Substitutions in a minibinder against a STAS/SEC14 domain-containing protein

The target was a STAS/SEC14 domain-containing protein from Archangiaceae.

Target sequence: MDPDSPSPGSRDGSPPDSTLFDDSRWPLLVLRLPGNLSTPEHLACLDAFAAYLQRGERFVMLVDLSRVGMVPLDQRWRQVEWFEKHERALLKCVQGTAVLLTSPLVQLSLSAILHFIRFYPPLATFADLAGAEAWAARRMHEVGLTQLQDPR

Starting binder sequence: MSARDRRHLMVLYFMLAFWFIHLMQTLDAIAKNGDGDDGEEEIAETIKEYLEEFTEIFERFLRRYRRRRRAGGDDDEDDEDEDEDEDEEDD

The predicted pose of the binder on its target:
């Protein structure tokens, strides 16, 4: 462990912080990002997201970026490369993305762009959690996904 | 433009949406922290850095697109036809 695995533990012994991903309302997948991530935390977050894609199920995301500030260059490029690598899985699995942004400037700027450009899968921005959740629930209904009482 | 090309283009748009979000969040943070000449210079450098990233994201998309066309030679209508080599792993 210690020599070769800086965060060994069980598979989730030192998991990606569970406050980052919340799958308790699957097929709604919630991701809450803190203001900053260390390199290992960022890698763990991307690995966890890849694991959700590997399930092969369709889902809707709610991404809370409200605490995120400046994102370091290396993390931005790692994210781009990750999207490039997982392009097909993202298009097949993610049925929509609600983005929570508390900065009025950021939220309104992106909302204006989204008024003229329709993304596939759909992407929408929100200033409050309740709006984001309502949109995600509606989107799940539109694509035939229901929030089952988690029988899994 | 083929259906496969449209799907790739939509993922490019998704990546650029997050590029734009990161840019705007960074500019908002700079505006809240700084006043005066240091803030203006930091904004200018940030915009330059993000424009360089935009260009590279787009160039990487074009290189992937050209490589797939050259390797495949034809467009299948099937979704799983696109770039079966590296992105999906690991088949």
């Amino acid at each position: 462990m210690d020599p070769d695995s800086p965060s060994p533990g069980s598979r989730d012994g030192s998991p990606p912080d569970s406050t980052l991903f919340d799958d308790s309302r699957w097929p709604l997948l919630v991701l809450r990002l803190p203001g900053n991530l260390s390199t290992p935390e960022h890698l763990a977050c991307l690995d966890a997201f890849a694991a959700y894609l590997q399930r092969g199920e369709r889902f809707v995301m709610l991404v809370d970026l409200s605490r995120v500030g400046m994102v370091p260059l290396d993390q931005r490029w790692r994210q781009v490369e990750w999207f490039e690598k997982h392009e097909r899985a993202l298009l097949k699995c993610v049925q929509g993305t609600a983005v929570l942004l508390t900065s009025p400037l950021v939220q309104l700027s992106l909302s204006a762009i989204l008024h003229f450009i329709r993304f596939y899968p759909p992407l929408a921005t929100f200033a409050d959690l309740a709006g984001a959740e309502a949109w995600a629930a509606r989107r799940m209904h539109e694509v035939g996904l229901t929030q089952l009482q988690d029988p899994r | 433009m083929s259906a496969r090309d449209r799907r790739h283009l939509m993922v490019l748009y998704f990546m650029l949406a997050f590029w734009f979000i990161h840019l705007m969040q960074t500019l908002d943070a700079i505006a809240k922290n700084g006043d005066g000449d240091d803030g203006e210079e930091e904004i200018a450098e940030t915009i330059k850095e993000y424009l360089e990233e935009f260009t590279e994201i787009f160039e990487r998309f074009l290189r992937r697109y050209r490589r797939r066309r050259r390797a495949g030679g034809d467009d299948d209508e099937d979704d799983e036809d696109e770039d079966e080599d590296e992105d999906e792993e690991d088949d």

All structures and binding outcomes described here were predicted computationally rather than measured.

1. Introducing V11→M and H22→Y into the binder's first helix raised its predicted affinity. M11 retained valine's contacts with target E87 and L91 and also reached F83 and L90. Y22 kept histidine's hydrogen bond to target Q79 while also resting against it. Both larger side chains probably filled the interface more fully, and the pair was carried forward.

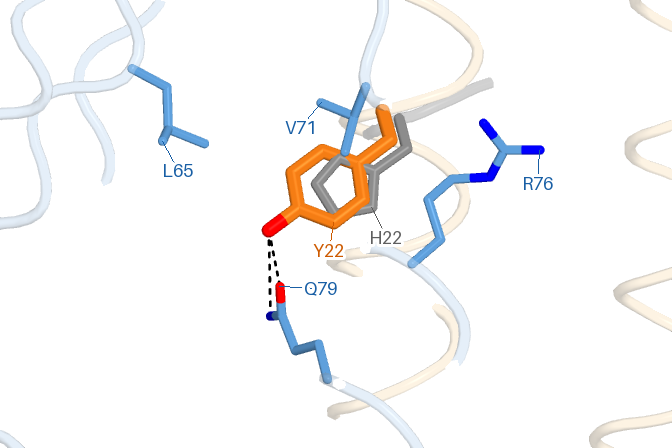
H22→Y near target L65, V71, R76 and Q79, with the old side chain gray, the new one orange and target residues blue. Only one of the repeated predictions is pictured each time, with dashes for its possible hydrogen bonds; some don't hold up in repeat predictions, and the text doesn't count them.

2. Taken together, F18→L and R64→I appeared to disfavor predicted binding strongly. Leucine still met target F83 but no longer reached L123. In the second helix, uncharged I64 gave up arginine's salt bridge to target E87 and its contact with E84. Either loss could have mattered.

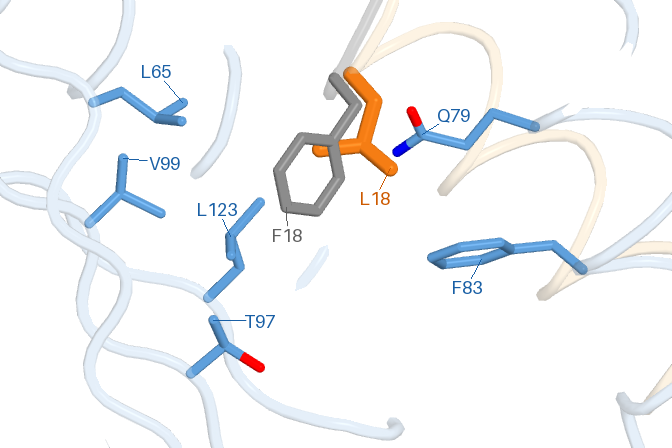
F18→L near target Q79, F83 and L123.

3. Following E53→R and E56→R, the target was predicted to be bound far worse than by the running best. Binder E53 had formed a salt bridge with target R76, and E56 had lain against W77. The variant could not be placed reliably, though a positive charge facing R76 was plausibly repulsive.

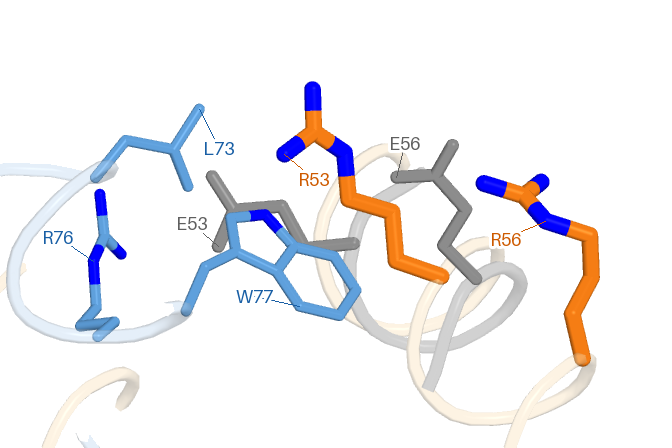
E53→R and E56→R near target L73, R76 and W77.

4. The modelled interaction of the F18→L, D79→S variant lost strength against the running best. L18 touched target Q79 in place of F83 and L123. Binder D79, in a loop, had only grazed target R88, so the missing aromatic ring was the likelier cause.

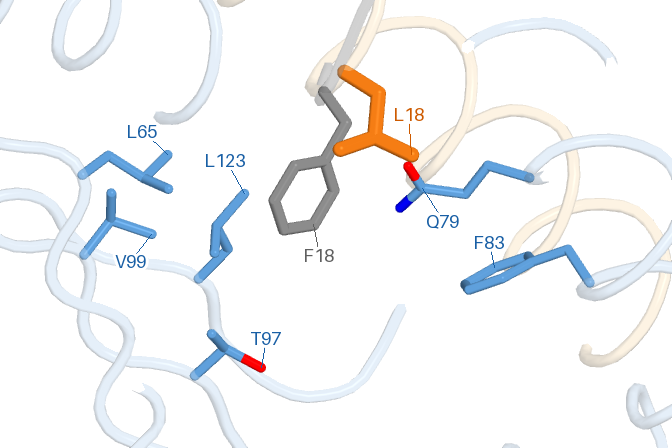
F18→L beside target Q79, F83 and L123.

5. For the M24→K, E56→K variant, predicted binding was much weaker than that of the running best. No dependable binding mode emerged. Binder M24 had rested on target V106 and E56 on W77; a charge against the nonpolar valine may have been costly, but neither substitution was tested alone.

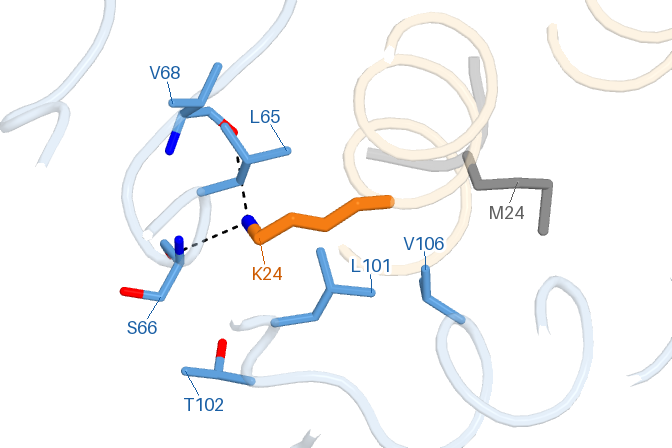
M24→K near target V68, L101 and V106.

6. Introducing F20→L and E53→Y lowered the binder's predicted affinity. L20 preserved the contacts with target L110 and I113, whereas Y53 met L73 and forfeited the salt bridge to R76. Binder Y50 and I57 also lost packing against target R76 and V80, respectively, suggesting a less well seated second helix.

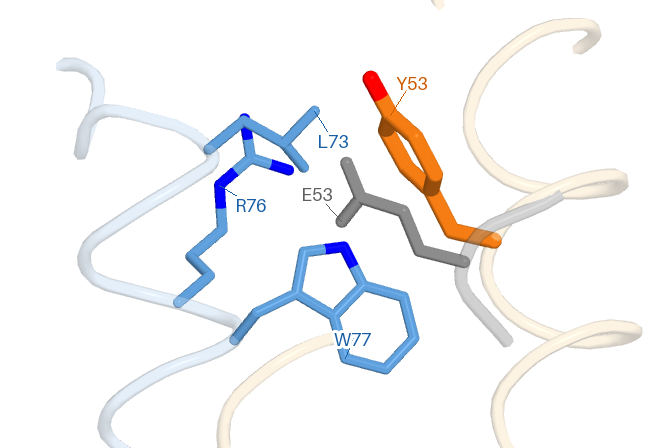
E53→Y near target L73, R76 and W77.

7. As a pair, E53→I and R60→M were predicted to disfavor binding heavily. They removed the charges that had paired with target R76 and E84, on either side of binder R60's contact with target W77. The variant's position was uncertain, but hydrophobic residues seemed poor replacements for these salt bridges.

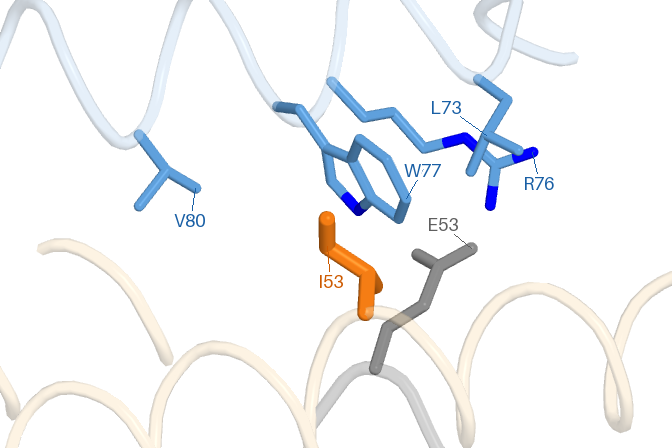
E53→I near target L73, R76, W77 and V80.

8. After F14→W and F20→E, the target was expected to be bound worse than by the running best. W14 kept target F83 but exchanged T97 and L123 for V94. E20 scarcely reached target L110 and I113, a nonpolar patch that phenylalanine had covered and that probably suited a carboxylate poorly.

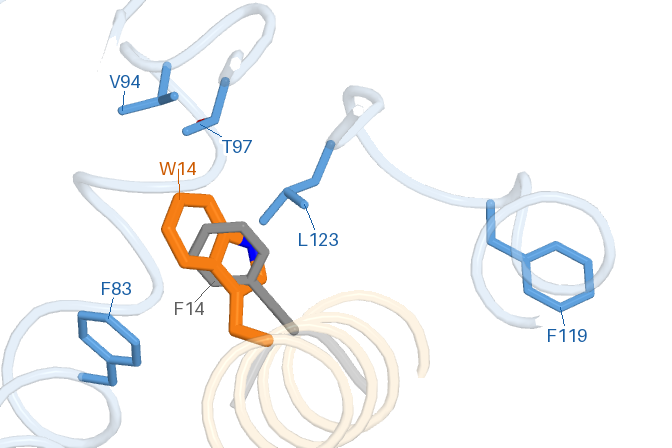
F14→W near target F83, V94, T97 and L123.

9. The computed interaction of the A17→R, I21→K variant was far weaker than that of the running best. Binder A17 had touched target F119, and I21 had met V99 and L110. The model found no trustworthy arrangement, plausibly because both new charges would have faced a hydrophobic surface.

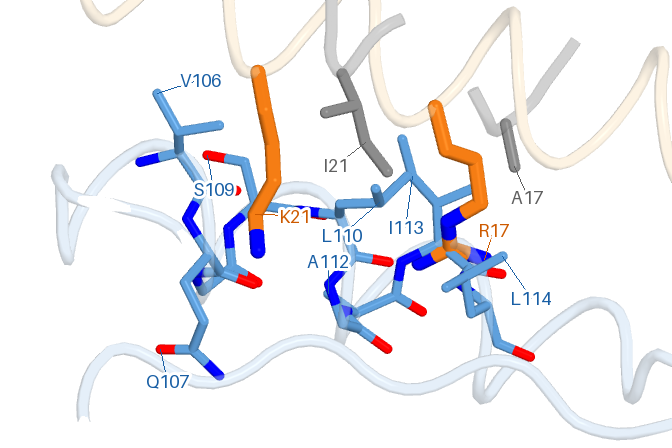
A17→R and I21→K, laid onto the earlier design's pose, near target V106, L110 and I113.

10. With F14→I and E53→A, predicted binding fell below that of the running best. I14 held target F83 but lost T97 and L123, while A53 lost the R76 salt bridge and only brushed W77. Both smaller side chains gave up interactions, so their effects could not be separated.

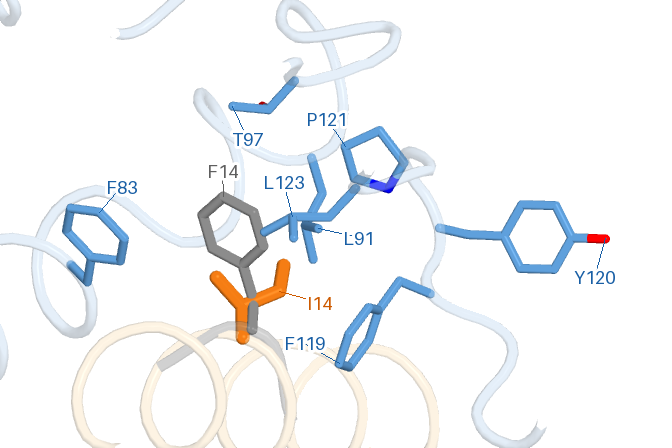
F14→I near target F83, T97 and L123.

11. Introducing R7→I and E53→D sharply lowered predicted affinity. I7 removed a like-charge approach to target R88, kept L91 and added E87; D53 still formed the salt bridge to R76. Binder H8 lost a backbone hydrogen bond to target E87, and the shorter acid may have shifted the second helix, but the contacts did not explain so large a decline.

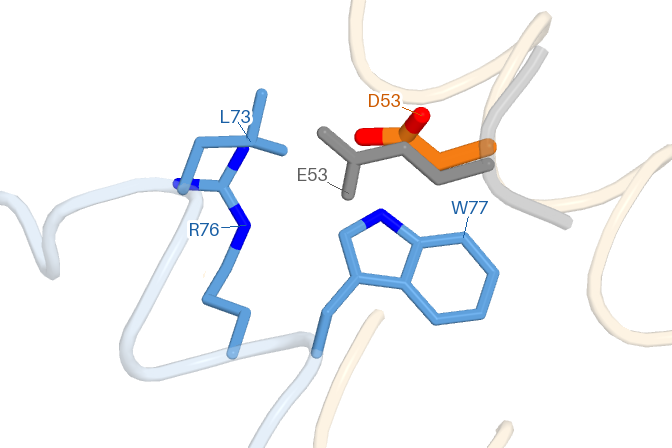
E53→D near target L73, R76 and W77.

12. Together, Y22→H and E56→R appeared to disfavor modelled binding. H22 stayed against target V71 and R76 but lost tyrosine's packing and hydrogen bond with Q79. R56 still lay against target W77. The contacts thus pointed to the smaller ring, although the charge reversal might have contributed.

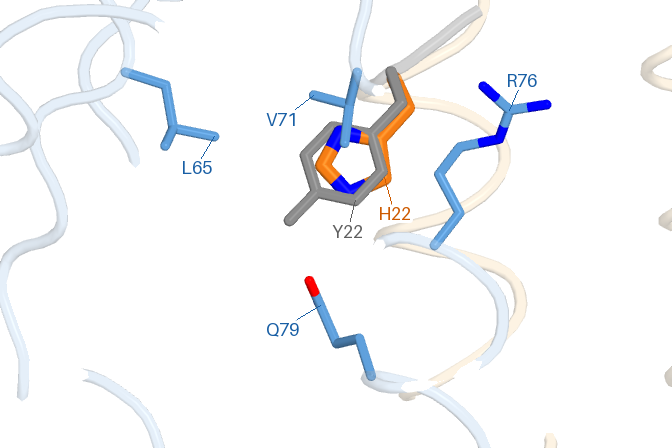
Y22→H near target V71, R76 and Q79.

13. Following Y13→Q and M24→L, the target was predicted to be bound about as well as by the running best. Q13 kept target F119 but lost I117, while L24 kept V106 and added L110. Both positions seemed tolerant of these substitutions, but neither was retained.

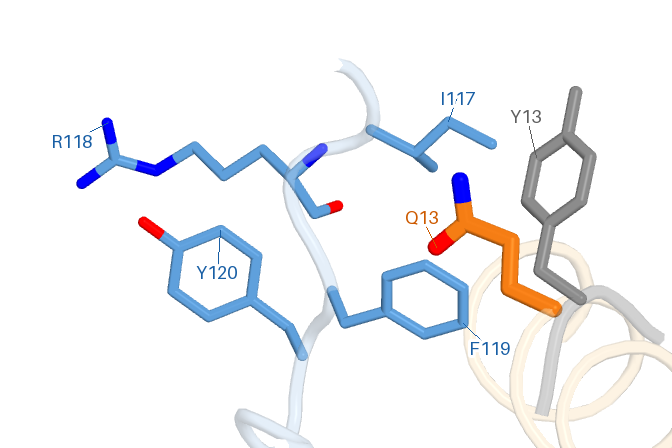
Y13→Q near target I117 and F119.

14. The predicted interaction of the A17→L, Q25→L variant gained strength over the running best. L17 extended beyond target F119 to L110 and L123. L25 traded glutamine's L101 contact and hydrogen bonds to the backbone of target L65 and V68 for packing against V68 and V106. Binder F14 meanwhile left target F83 for F119, Y120 and P121. Added hydrophobic burial probably outweighed the lost hydrogen bonds, and both leucines were kept.

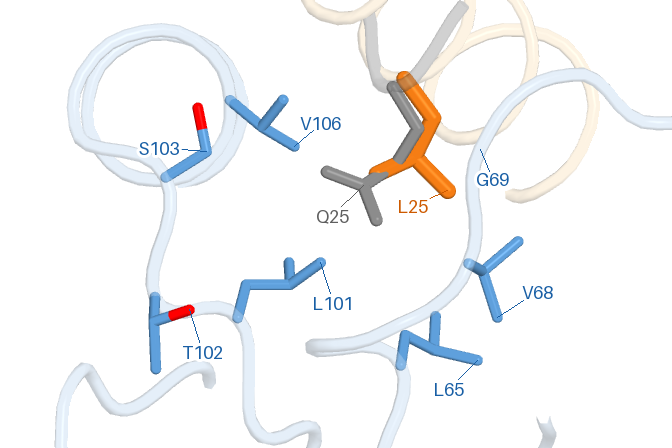
Q25→L near target L65, V68, L101 and V106.

15. For the M15→L, Y22→W variant, computed binding was stronger than that of the running best. L15 kept target V80 and F83 but released E84. W22 preserved tyrosine's contacts, including the hydrogen bond to target Q79, and also reached L65. The broader ring may have filled this site better, although it was not tested alone. Both substitutions were carried forward.

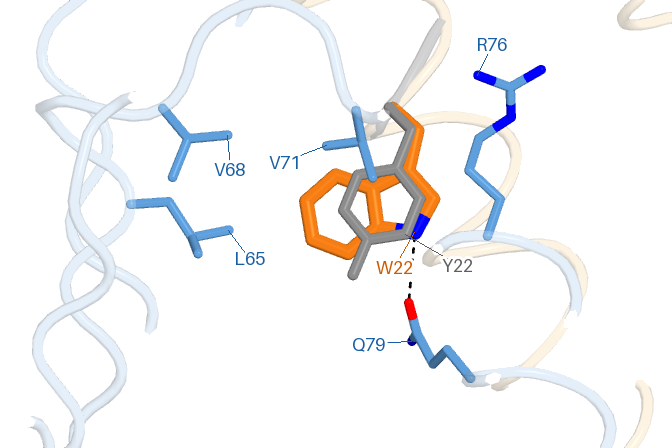
Y22→W near target L65, V71, R76 and Q79.

16. Introducing F18→M and M24→L greatly lowered predicted affinity. M18 kept target F83 and added Q79, and L24 added L110, but binder F14 shifted toward target F83 and away from L91, F119 and Y120. Since M24→L had been tolerated in variant 13, losing the ring at position 18 was the likelier cause.

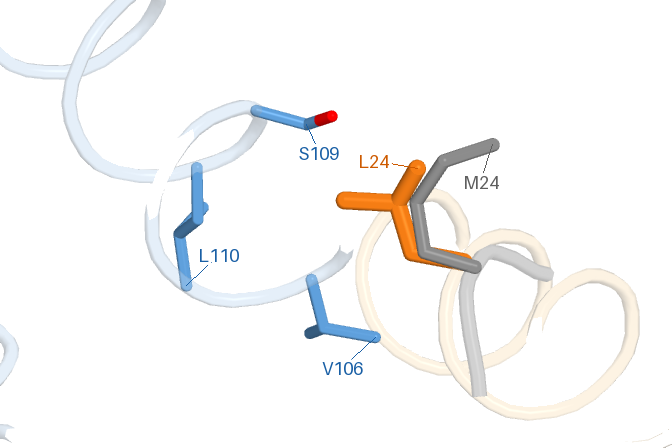
M24→L near target V106, S109 and L110.

17. Taken together, Y13→Q and D90→E appeared neutral for predicted binding. Q13 touched target F119 as tyrosine had, and binder loop position 90 made no lasting target contact with either acid. Binder F14 lost target L91 without evident cost. The running best was unchanged.

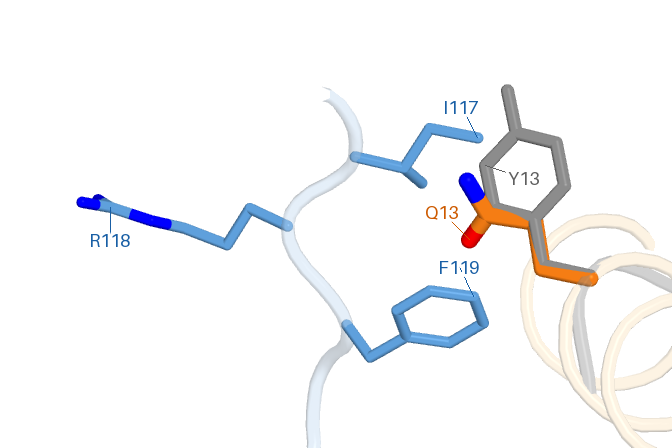
Y13→Q near target I117, R118 and F119.

The best design overall was variant 15, which carried V11→M, M15→L, A17→L, H22→W and Q25→L. Its interface was modelled with confidence, and it was predicted to bind far better than the starting design.

Final binder sequence: MSARDRRHLMMLYFLLLFWFIWLMLTLDAIAKNGDGDDGEEEIAETIKEYLEEFTEIFERFLRRYRRRRRAGGDDDEDDEDEDEDEDEEDD

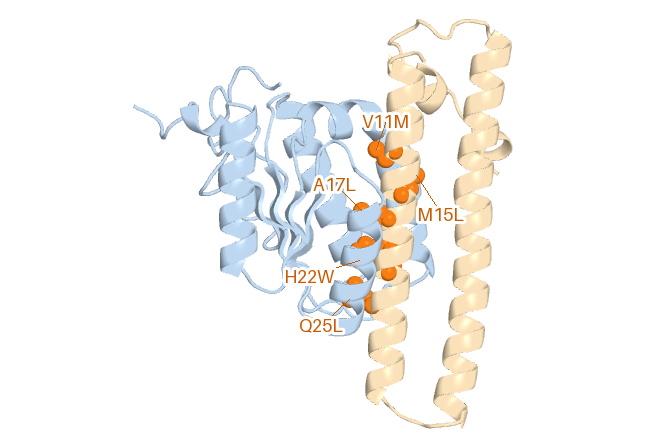
The final complex, with the target pale blue, the binder pale orange and side chains that differ from the start as orange spheres.

The predictions favored a large, mostly hydrophobic face on the binder's first helix, although paired substitutions left individual contributions uncertain. Binder M11, L15 and F18 gathered around target F83; F14 and L17 covered F119 and L123; F20 and I21 met I113 and L110; and M24 and L25 flanked V106. Position 22 appeared to suit a large aromatic residue able to hydrogen-bond to target Q79. On the second helix, the predictions favored complementary charges: binder E49 and E53 for target R76, and R60 and R64 for target E84 and E87. Binder position 13 tolerated glutamine.

The predictions argued against charges at binder positions 17, 20, 21 and 24, and against replacing F14 or F18. Every variant that altered E53 also fared worse, even with aspartate, so both its length and its charge may have mattered.